Engineer: The starting design is a 64-residue helical minibinder against a NUMOD4 domain-containing protein from Bacillota.

Target: MIEIWRNIKDYEGLYQVSNCGRVKRLSNNRQMKEKILRSVKHGRGYLKIGLHKNGSQKDYFIHRLVAQAFIINPINLPEVNHRDENKHNNNISNLEWCSSKYNANYGTRNERCHLYKDKNIILASY

Starting design: MSEDERLRREMVKALNEFSIHLVETGKEVKSRKQIFRDAEEYFEREGKTEAARVLREYRRRYLQ

Folding the sequences together gives this model.
């Protein structure tokens, strides 16, 4: 699969994100060369990255940047799920827009929750 | 799961596949309405009639 780069919303001309889950800083013609940025692991296992604009930094989850740039979301679903449950795999083939309830109950999450045996923990209806 | 929730989930899966196709071919779609029509046509040409049916049914029910 050929790696394709697209602008990150609100950071056009500054940063791009790829269909393989990489983020790059674009060159500034005079002072900065283009550079693939390193991600940082968030406490819940997601990869995040800091983007600078107008003298400030905001942190973003890479899986959301990828999905926002590449995956059609015509009904504005709020969350992005990793299909293989590997939060470091941000390839577009592994990502899907979903509801908060779907994401919270995806895959093996319900099996892990059963270890705590609280009768109010699991709701099966979606 | 309601029939509407199942249809919505299948629609999302089909549009994900279509999104990957667009990326791989360097193509873009220009409007929300055209997205569904273009995706239906793609799946029909690929012989993926179930995905095309899902998108057509979703569009008919919710995007008139």
């Amino acid at each position: 699969m050929i790696e394709i780069w697209r602008n990150i919303k609100d950071y056009e001309g500054l940063y791009q994100v790829s269909n393989c889950g990489r983020v790059k800083r674009l060159s500034n013609n005079r002072q900065m060369k283009e550079k693939i940025l390193r991600s940082v692991k968030h406490g819940r296992g997601y990869l995040k990255i800091g983007l600078h604009k107008n003298g400030s930094q905001k942190d973003y989850f890479i899986h959301r940047l990828v999905a926002q740039a590449f995956i059609i979301n015509p009904i504005n679903l709020p969350e992005v799920n990793h299909r293989d449950e590997n939060k470091h795999n941000n390839n577009i083939s592994n990502l899907e827009w979903c509801s908060s309830k779907y994401n919270a109950n995806y895959g093996t999450r319900n099996e892990r929750c059963h270890l705590y045996k609280d009768k109010n923990i699991i709701l099966a209806s979606y | 799961m309601s029939e509407d929730e199942r249809l919505r989930r299948e629609m999302v899966k089909a549009l994900n596949e279509f999104s990957i196709h667009l990326v791989e071919t360097g193509k873009e779609v220009k409007s929300r309405k055209q997205i569904f029509r273009d995706a239906e046509e793609y799946f029909e040409r690929e012989g993926k009639t179930e995905a095309a049916r899902v998108l057509r049914e979703y569009r008919r029910r919710y995007l008139q």

How does it sit?

Analyst: Its first helix lies along the target, from Tyr102 past Ile71 and Ile92 to Met1. The first and second helices together flank the target loop running from Ile72 to Ile75. All structures and outcomes here come from computation, with no experimental measurement.

Engineer: The first trial is I20G, where the binder's Ile20 rests against the target's Ile92 and Ser93. What happens?

Analyst: It is expected to hurt. Gly20 makes no lasting contact, and the binder's Val23 loses the target's Ile4. Glycine probably costs both hydrophobic packing and helix stability.

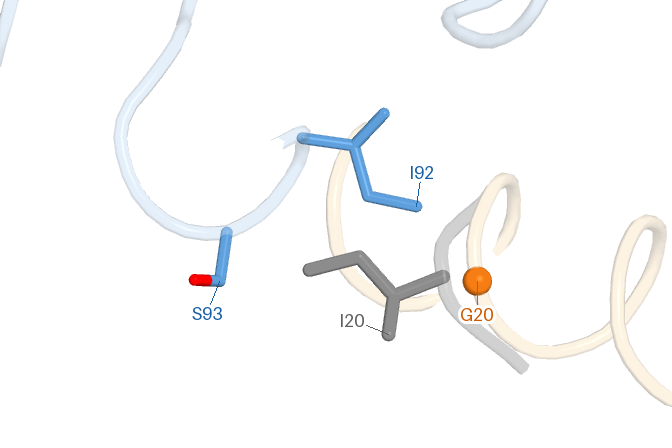
I20G beside the target's Ile92 and Ser93, with the old side chain gray, the new residue orange and target residues blue. Throughout, dashed lines are the polar contacts of just the one model drawn; only those that persist from model to model count as bonds in the text.

Engineer: And K13R? The binder's Lys13, on the first helix, has no stable contact with the target.

Analyst: That is a predicted gain, and the K13R design becomes the incumbent, the best so far and the base for further substitutions. Arg13 forms a salt bridge with the target's Glu96, hydrogen-bonds to Tyr102 and lies against Arg83. Its longer reach and broad guanidinium group seem to outweigh the like charge nearby.

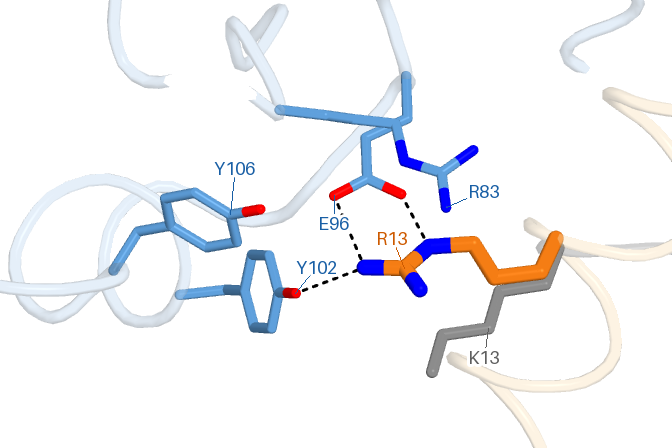
K13R with the target's Arg83, Glu96, Tyr102 and Tyr106.

Engineer: The binder's Ser19 touches the target's Ile71 and hydrogen-bonds to the backbone of Ile72. How does S19L fare?

Analyst: It is predicted to be severely damaging. No reliable bound arrangement emerges, so there are no new contacts to describe. Leucine lacks serine's hydroxyl and may be too bulky to sit so near the target backbone.

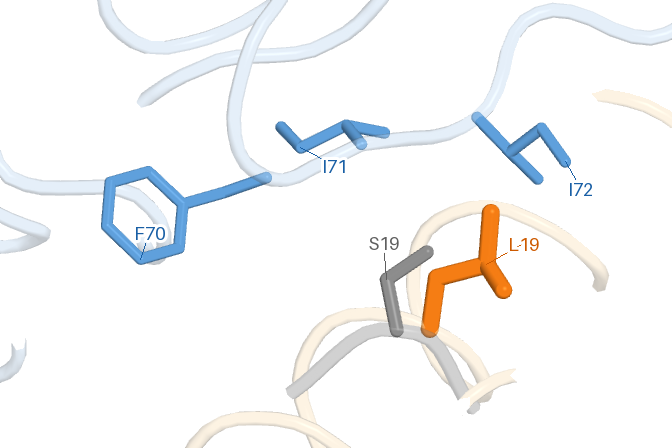
S19L with the target's Phe70, Ile71 and Ile72.

Engineer: What about V29Y, in a binder loop where valine leans on the target's Ile72?

Analyst: It is predicted to be tolerated, with no real change, so the incumbent keeps valine. Tyr29 meets the same Ile72, which suggests there is room for a ring but little use for its extra surface.

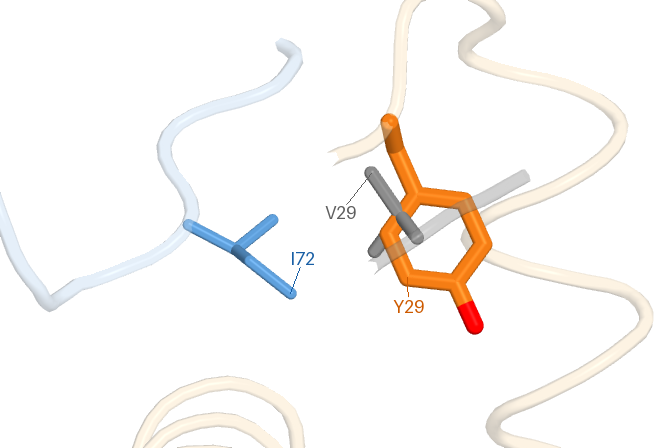
V29Y near the target's Ile72, with the old binder overlaid on the new pose.

Engineer: T49P falls in the binder's third helix, where Thr49 does not engage the target. Does it matter?

Analyst: It is computed to be unfavorable. Pro49 does not engage the target either, so the contacts offer no explanation. Proline lacks a backbone amide hydrogen and may disturb the helix.

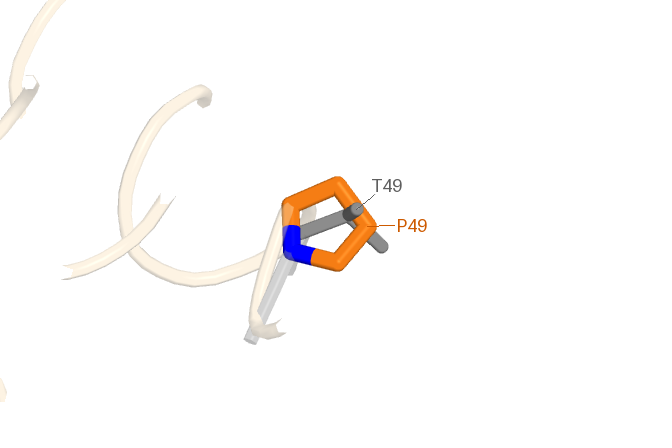
T49P, with no target residue near enough to be drawn.

Engineer: S19I replaces the binder serine that meets the target's Ile71 and the Ile72 backbone. What does isoleucine do?

Analyst: It brings a large predicted loss, and again the binder cannot be placed with confidence. Both leucine and isoleucine add bulk and remove the hydroxyl, so these trials cannot separate crowding from the missing hydrogen bond.

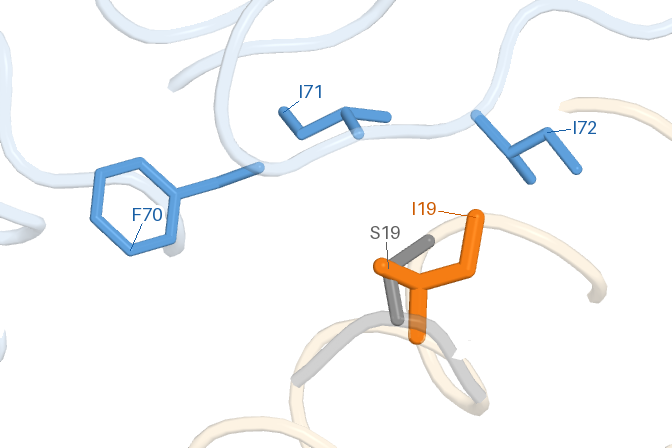
S19I with the target's Phe70, Ile71 and Ile72.

Engineer: On the binder's second helix, Ile35 sits against the target's Ile72. What comes of I35T?

Analyst: That substitution is expected to hurt. Thr35 still reaches Ile72, but the binder's Val29 no longer does. A smaller, more polar residue probably covers this hydrophobic spot less well.

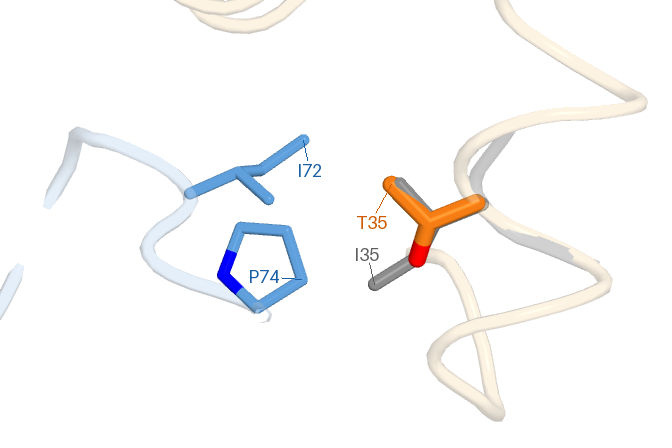
I35T beside the target's Ile72 and Pro74.

Engineer: Its binder neighbor Phe36 lies against the target's Pro74. How about F36L?

Analyst: The result is a predicted loss. Leu36 only grazes Pro74. Aromatic faces pair well with proline rings, and leucine apparently cannot supply the same reach or flat surface.

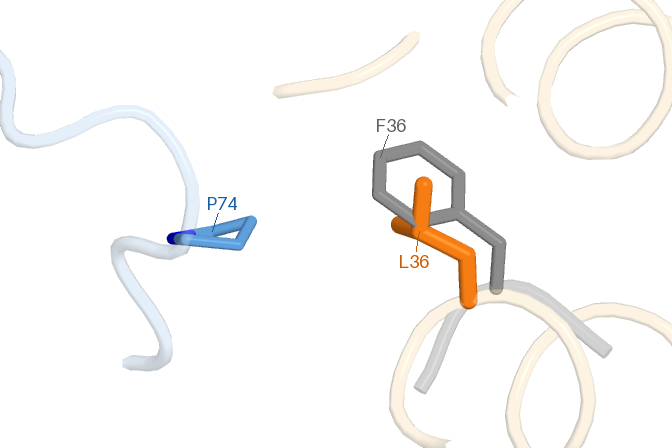
F36L beside the target's Pro74.

Engineer: The binder's Val23 sits among the target's Ile4, Asn19, Phe70 and Ile92. What does V23A do?

Analyst: It is predicted to be damaging. Ala23 keeps only Phe70, and the binder's Glu24 loses the target's Met1. A lone methyl group likely leaves this largely hydrophobic patch underfilled.

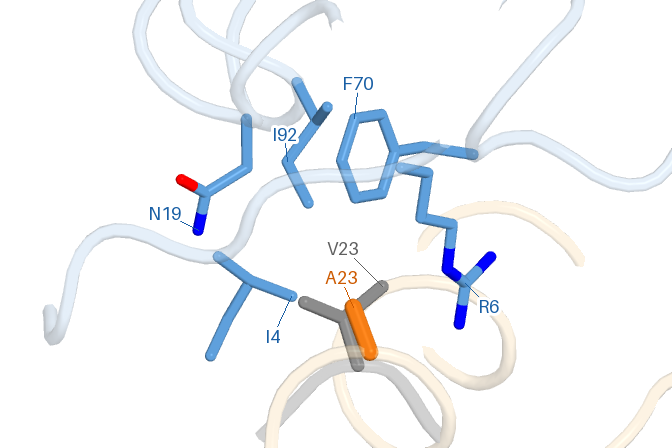
V23A among the target's Ile4, Arg6, Asn19, Phe70 and Ile92.

Engineer: And V23S, replacing the same valine in that patch?

Analyst: That is computed to be strongly unfavorable. Ser23 also keeps only the target's Phe70, and the contact with Met1 goes again. Since alanine loses the same contacts, the extra cost may come from placing a hydroxyl against nonpolar surface.

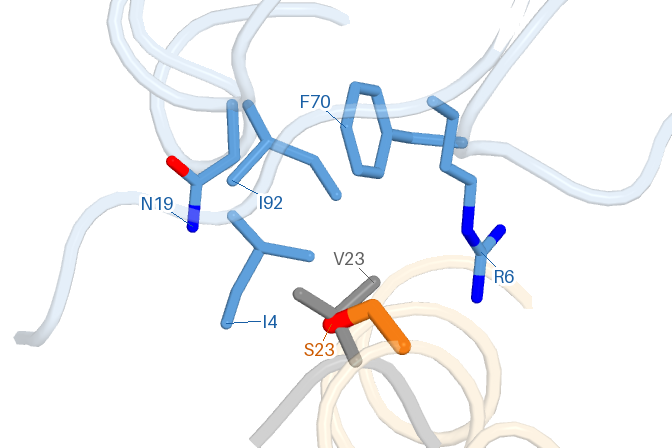
V23S among the target's Ile4, Arg6, Asn19, Phe70 and Ile92.

Engineer: L15M changes a leucine on the binder's first helix that touches the target's Pro74. What is the prediction?

Analyst: Essentially neutral, so the incumbent stands. Met15 contacts the target's Ile72 instead, plausibly trading one hydrophobic contact for a comparable one on the same loop.

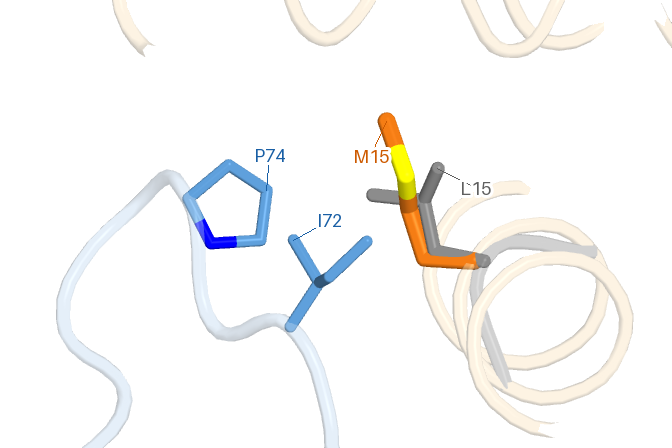
L15M with the target's Ile72 and Pro74.

Engineer: What about I35K, at the binder isoleucine resting on the target's Ile72?

Analyst: It is expected to hurt badly. Lys35 still touches Ile72, but the binder's Val29 loses that residue and its Arg8 loses the target's Ile75. Taken with threonine, this suggests that polarity suits the site poorly and a positive charge even less.

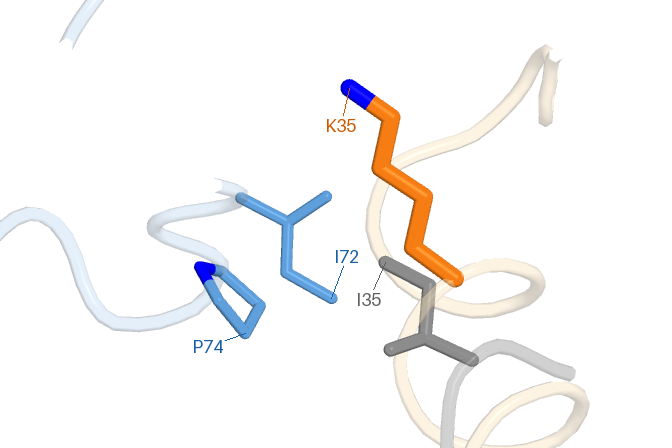
I35K beside the target's Ile72 and Pro74.

Engineer: The binder's Arg8, early in the first helix, lies against the target's Ile75. How does R8Y turn out?

Analyst: As a large predicted loss. Tyr8 contacts both Ile75 and Leu77 of the target, while the binder's Val23 loses the target's Asn19. Those changes do not explain so large a drop, and touching more residues evidently need not improve a design.

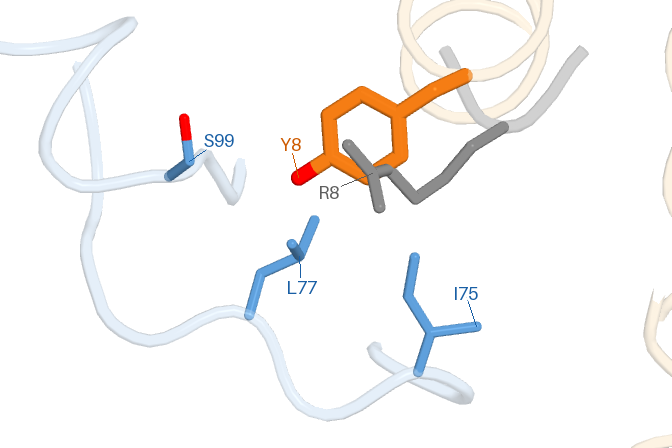
R8Y with the target's Ile75, Leu77 and Ser99.

Engineer: R13Y replaces the incumbent's arginine, which engages the target's Arg83, Glu96 and Tyr102. What follows?

Analyst: It is computed to be unfavorable. Tyr13 merely brushes those residues. The salt bridge and hydrogen bond are gone, which is the likely cause.

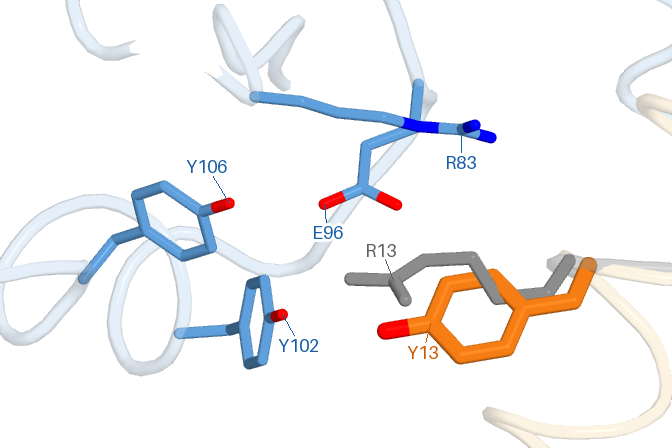
R13Y with the target's Arg83, Glu96, Tyr102 and Tyr106.

Engineer: And R13L, from the same arginine with the same partners?

Analyst: Leucine is also expected to hurt. It scarcely reaches the target's Arg83 and Glu96, although the binder's Arg9 picks up a hydrogen bond to the target's Tyr102. Lysine, tyrosine and leucine all trail arginine, so both charge and shape probably count here.

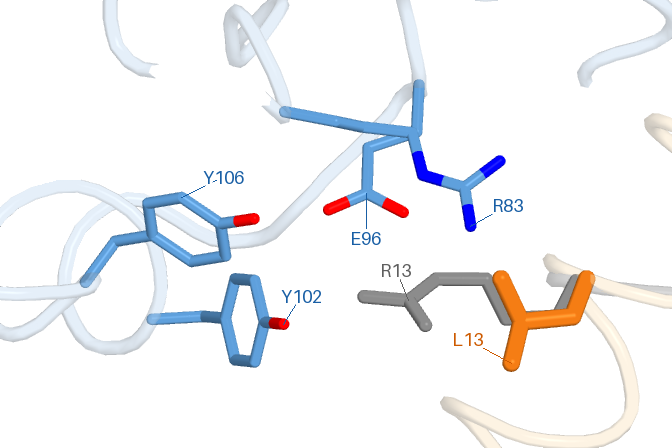
R13L with the target's Arg83, Glu96, Tyr102 and Tyr106.

Engineer: S31G lies in the binder loop just before the second helix, where Ser31 makes no lasting target contact. What does it do?

Analyst: It is predicted to be advantageous, and K13R+S31G becomes the incumbent. Gly31 makes no lasting contact itself, but the binder's Leu15 gains the target's Ile72, and its Arg32 and Ile35 gain packing against Pro74. Meanwhile the binder's Val23 and Val29 lose the target's Asn19 and Ile72, respectively. Glycine's backbone freedom may let the second helix settle differently against the target loop.

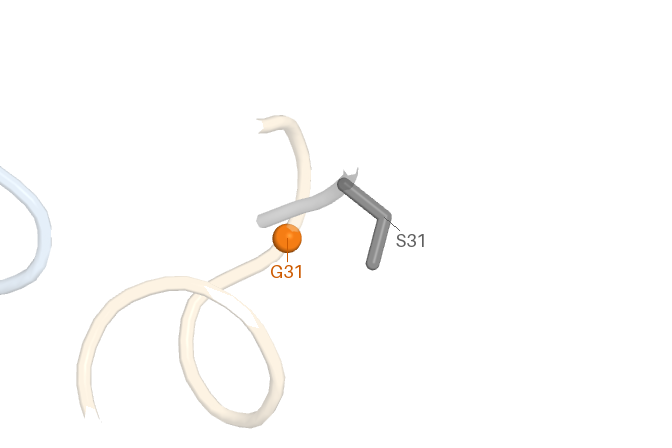
S31G, with no target residue near enough to be drawn.

Engineer: The binder's Asn16 hydrogen-bonds to the backbone of the target's Leu95, in a strand. What about N16A?

Analyst: It is predicted to be tolerated, though without a gain, so asparagine stays. Ala16 lacks the hydrogen bond and just skims the target's Ile71. Perhaps the bond is worth little over one to water, or alanine's preference for helices compensates.

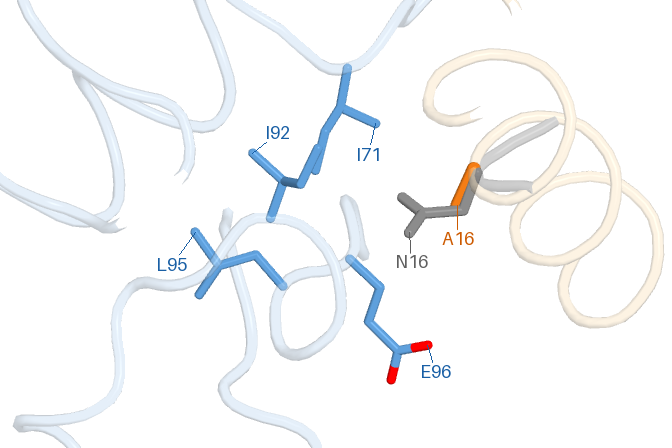
N16A with the target's Ile71, Ile92, Leu95 and Glu96.

Engineer: The binder's Arg32 rests on the target's Pro74 and hydrogen-bonds to its backbone. How does R32K compare?

Analyst: It is expected neither to help nor to hurt, and is not carried forward. Lys32 keeps the packing without the hydrogen bond, suggesting that this bond adds little.

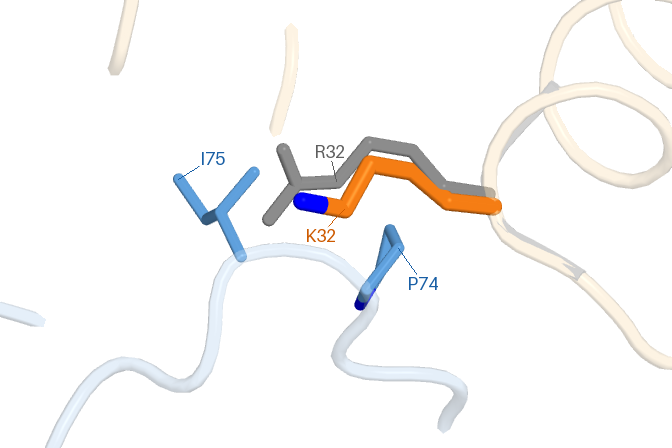
R32K beside the target's Pro74 and Ile75.

Engineer: And E24V, where the binder's Glu24, late in the first helix, touches the target's Met1?

Analyst: The computed effect is neutral, leaving the incumbent in place. Val24 hardly meets Met1, and the binder's Val23 loses the target's Ile4. These contacts near the target's N-terminus appear to carry little weight.

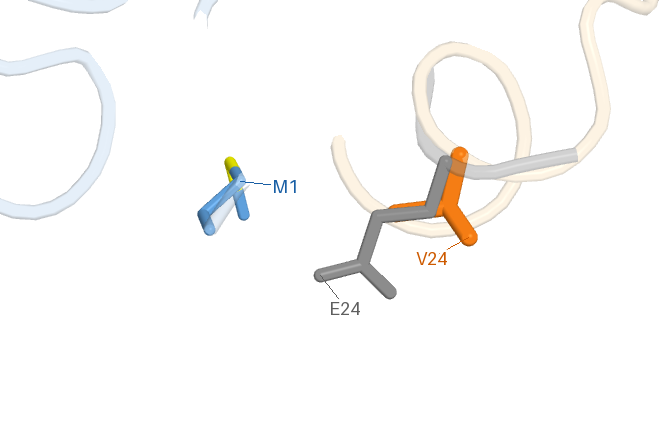
E24V beside the target's Met1.

Engineer: Which design is best overall?

Analyst: K13R+S31G, a large predicted gain over the start, with a confidently modelled interface.

Final design: MSEDERLRREMVRALNEFSIHLVETGKEVKGRKQIFRDAEEYFEREGKTEAARVLREYRRRYLQ

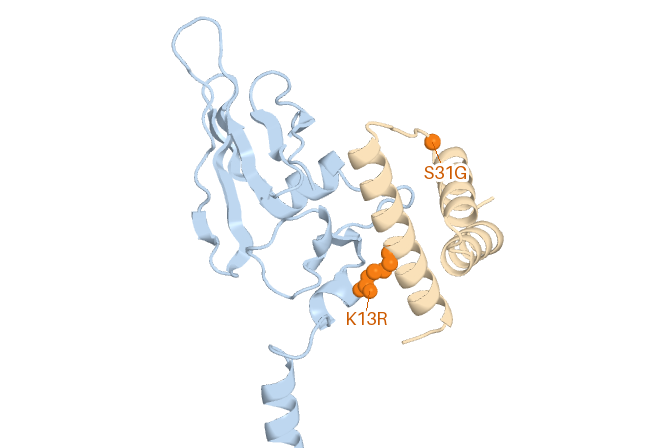
The whole final complex, with the target pale blue, the binder pale orange and the K13R+S31G substitutions as orange spheres.

Engineer: So what does this target want from a binder?

Analyst: On the binder's first helix, the predictions favor a small hydrogen-bonding serine at 19 against the target's Ile72 backbone. They favor hydrophobic side chains beside it, with isoleucine at 20 over the target's Ile92 and valine at 23 by Phe70. Arginine is the best residue tried at 13, where it reaches the target's Glu96 and Tyr102.

Around the target loop from Ile72 to Ile75, they favor a nonpolar residue at binder position 35, an aromatic ring at 36, and arginine over tyrosine at 8. Glycine at 31 appears to assist indirectly. Binder positions 15, 16, 24, 29 and 32 each accept the one alternative tried.

The predictions argue most strongly against bulky aliphatic residues at 19, serine at 23, lysine at 35 and tyrosine at 8. They also disfavor shrinking the side chains at 20, 23, 35 or 36, and placing proline at 49 in the third helix.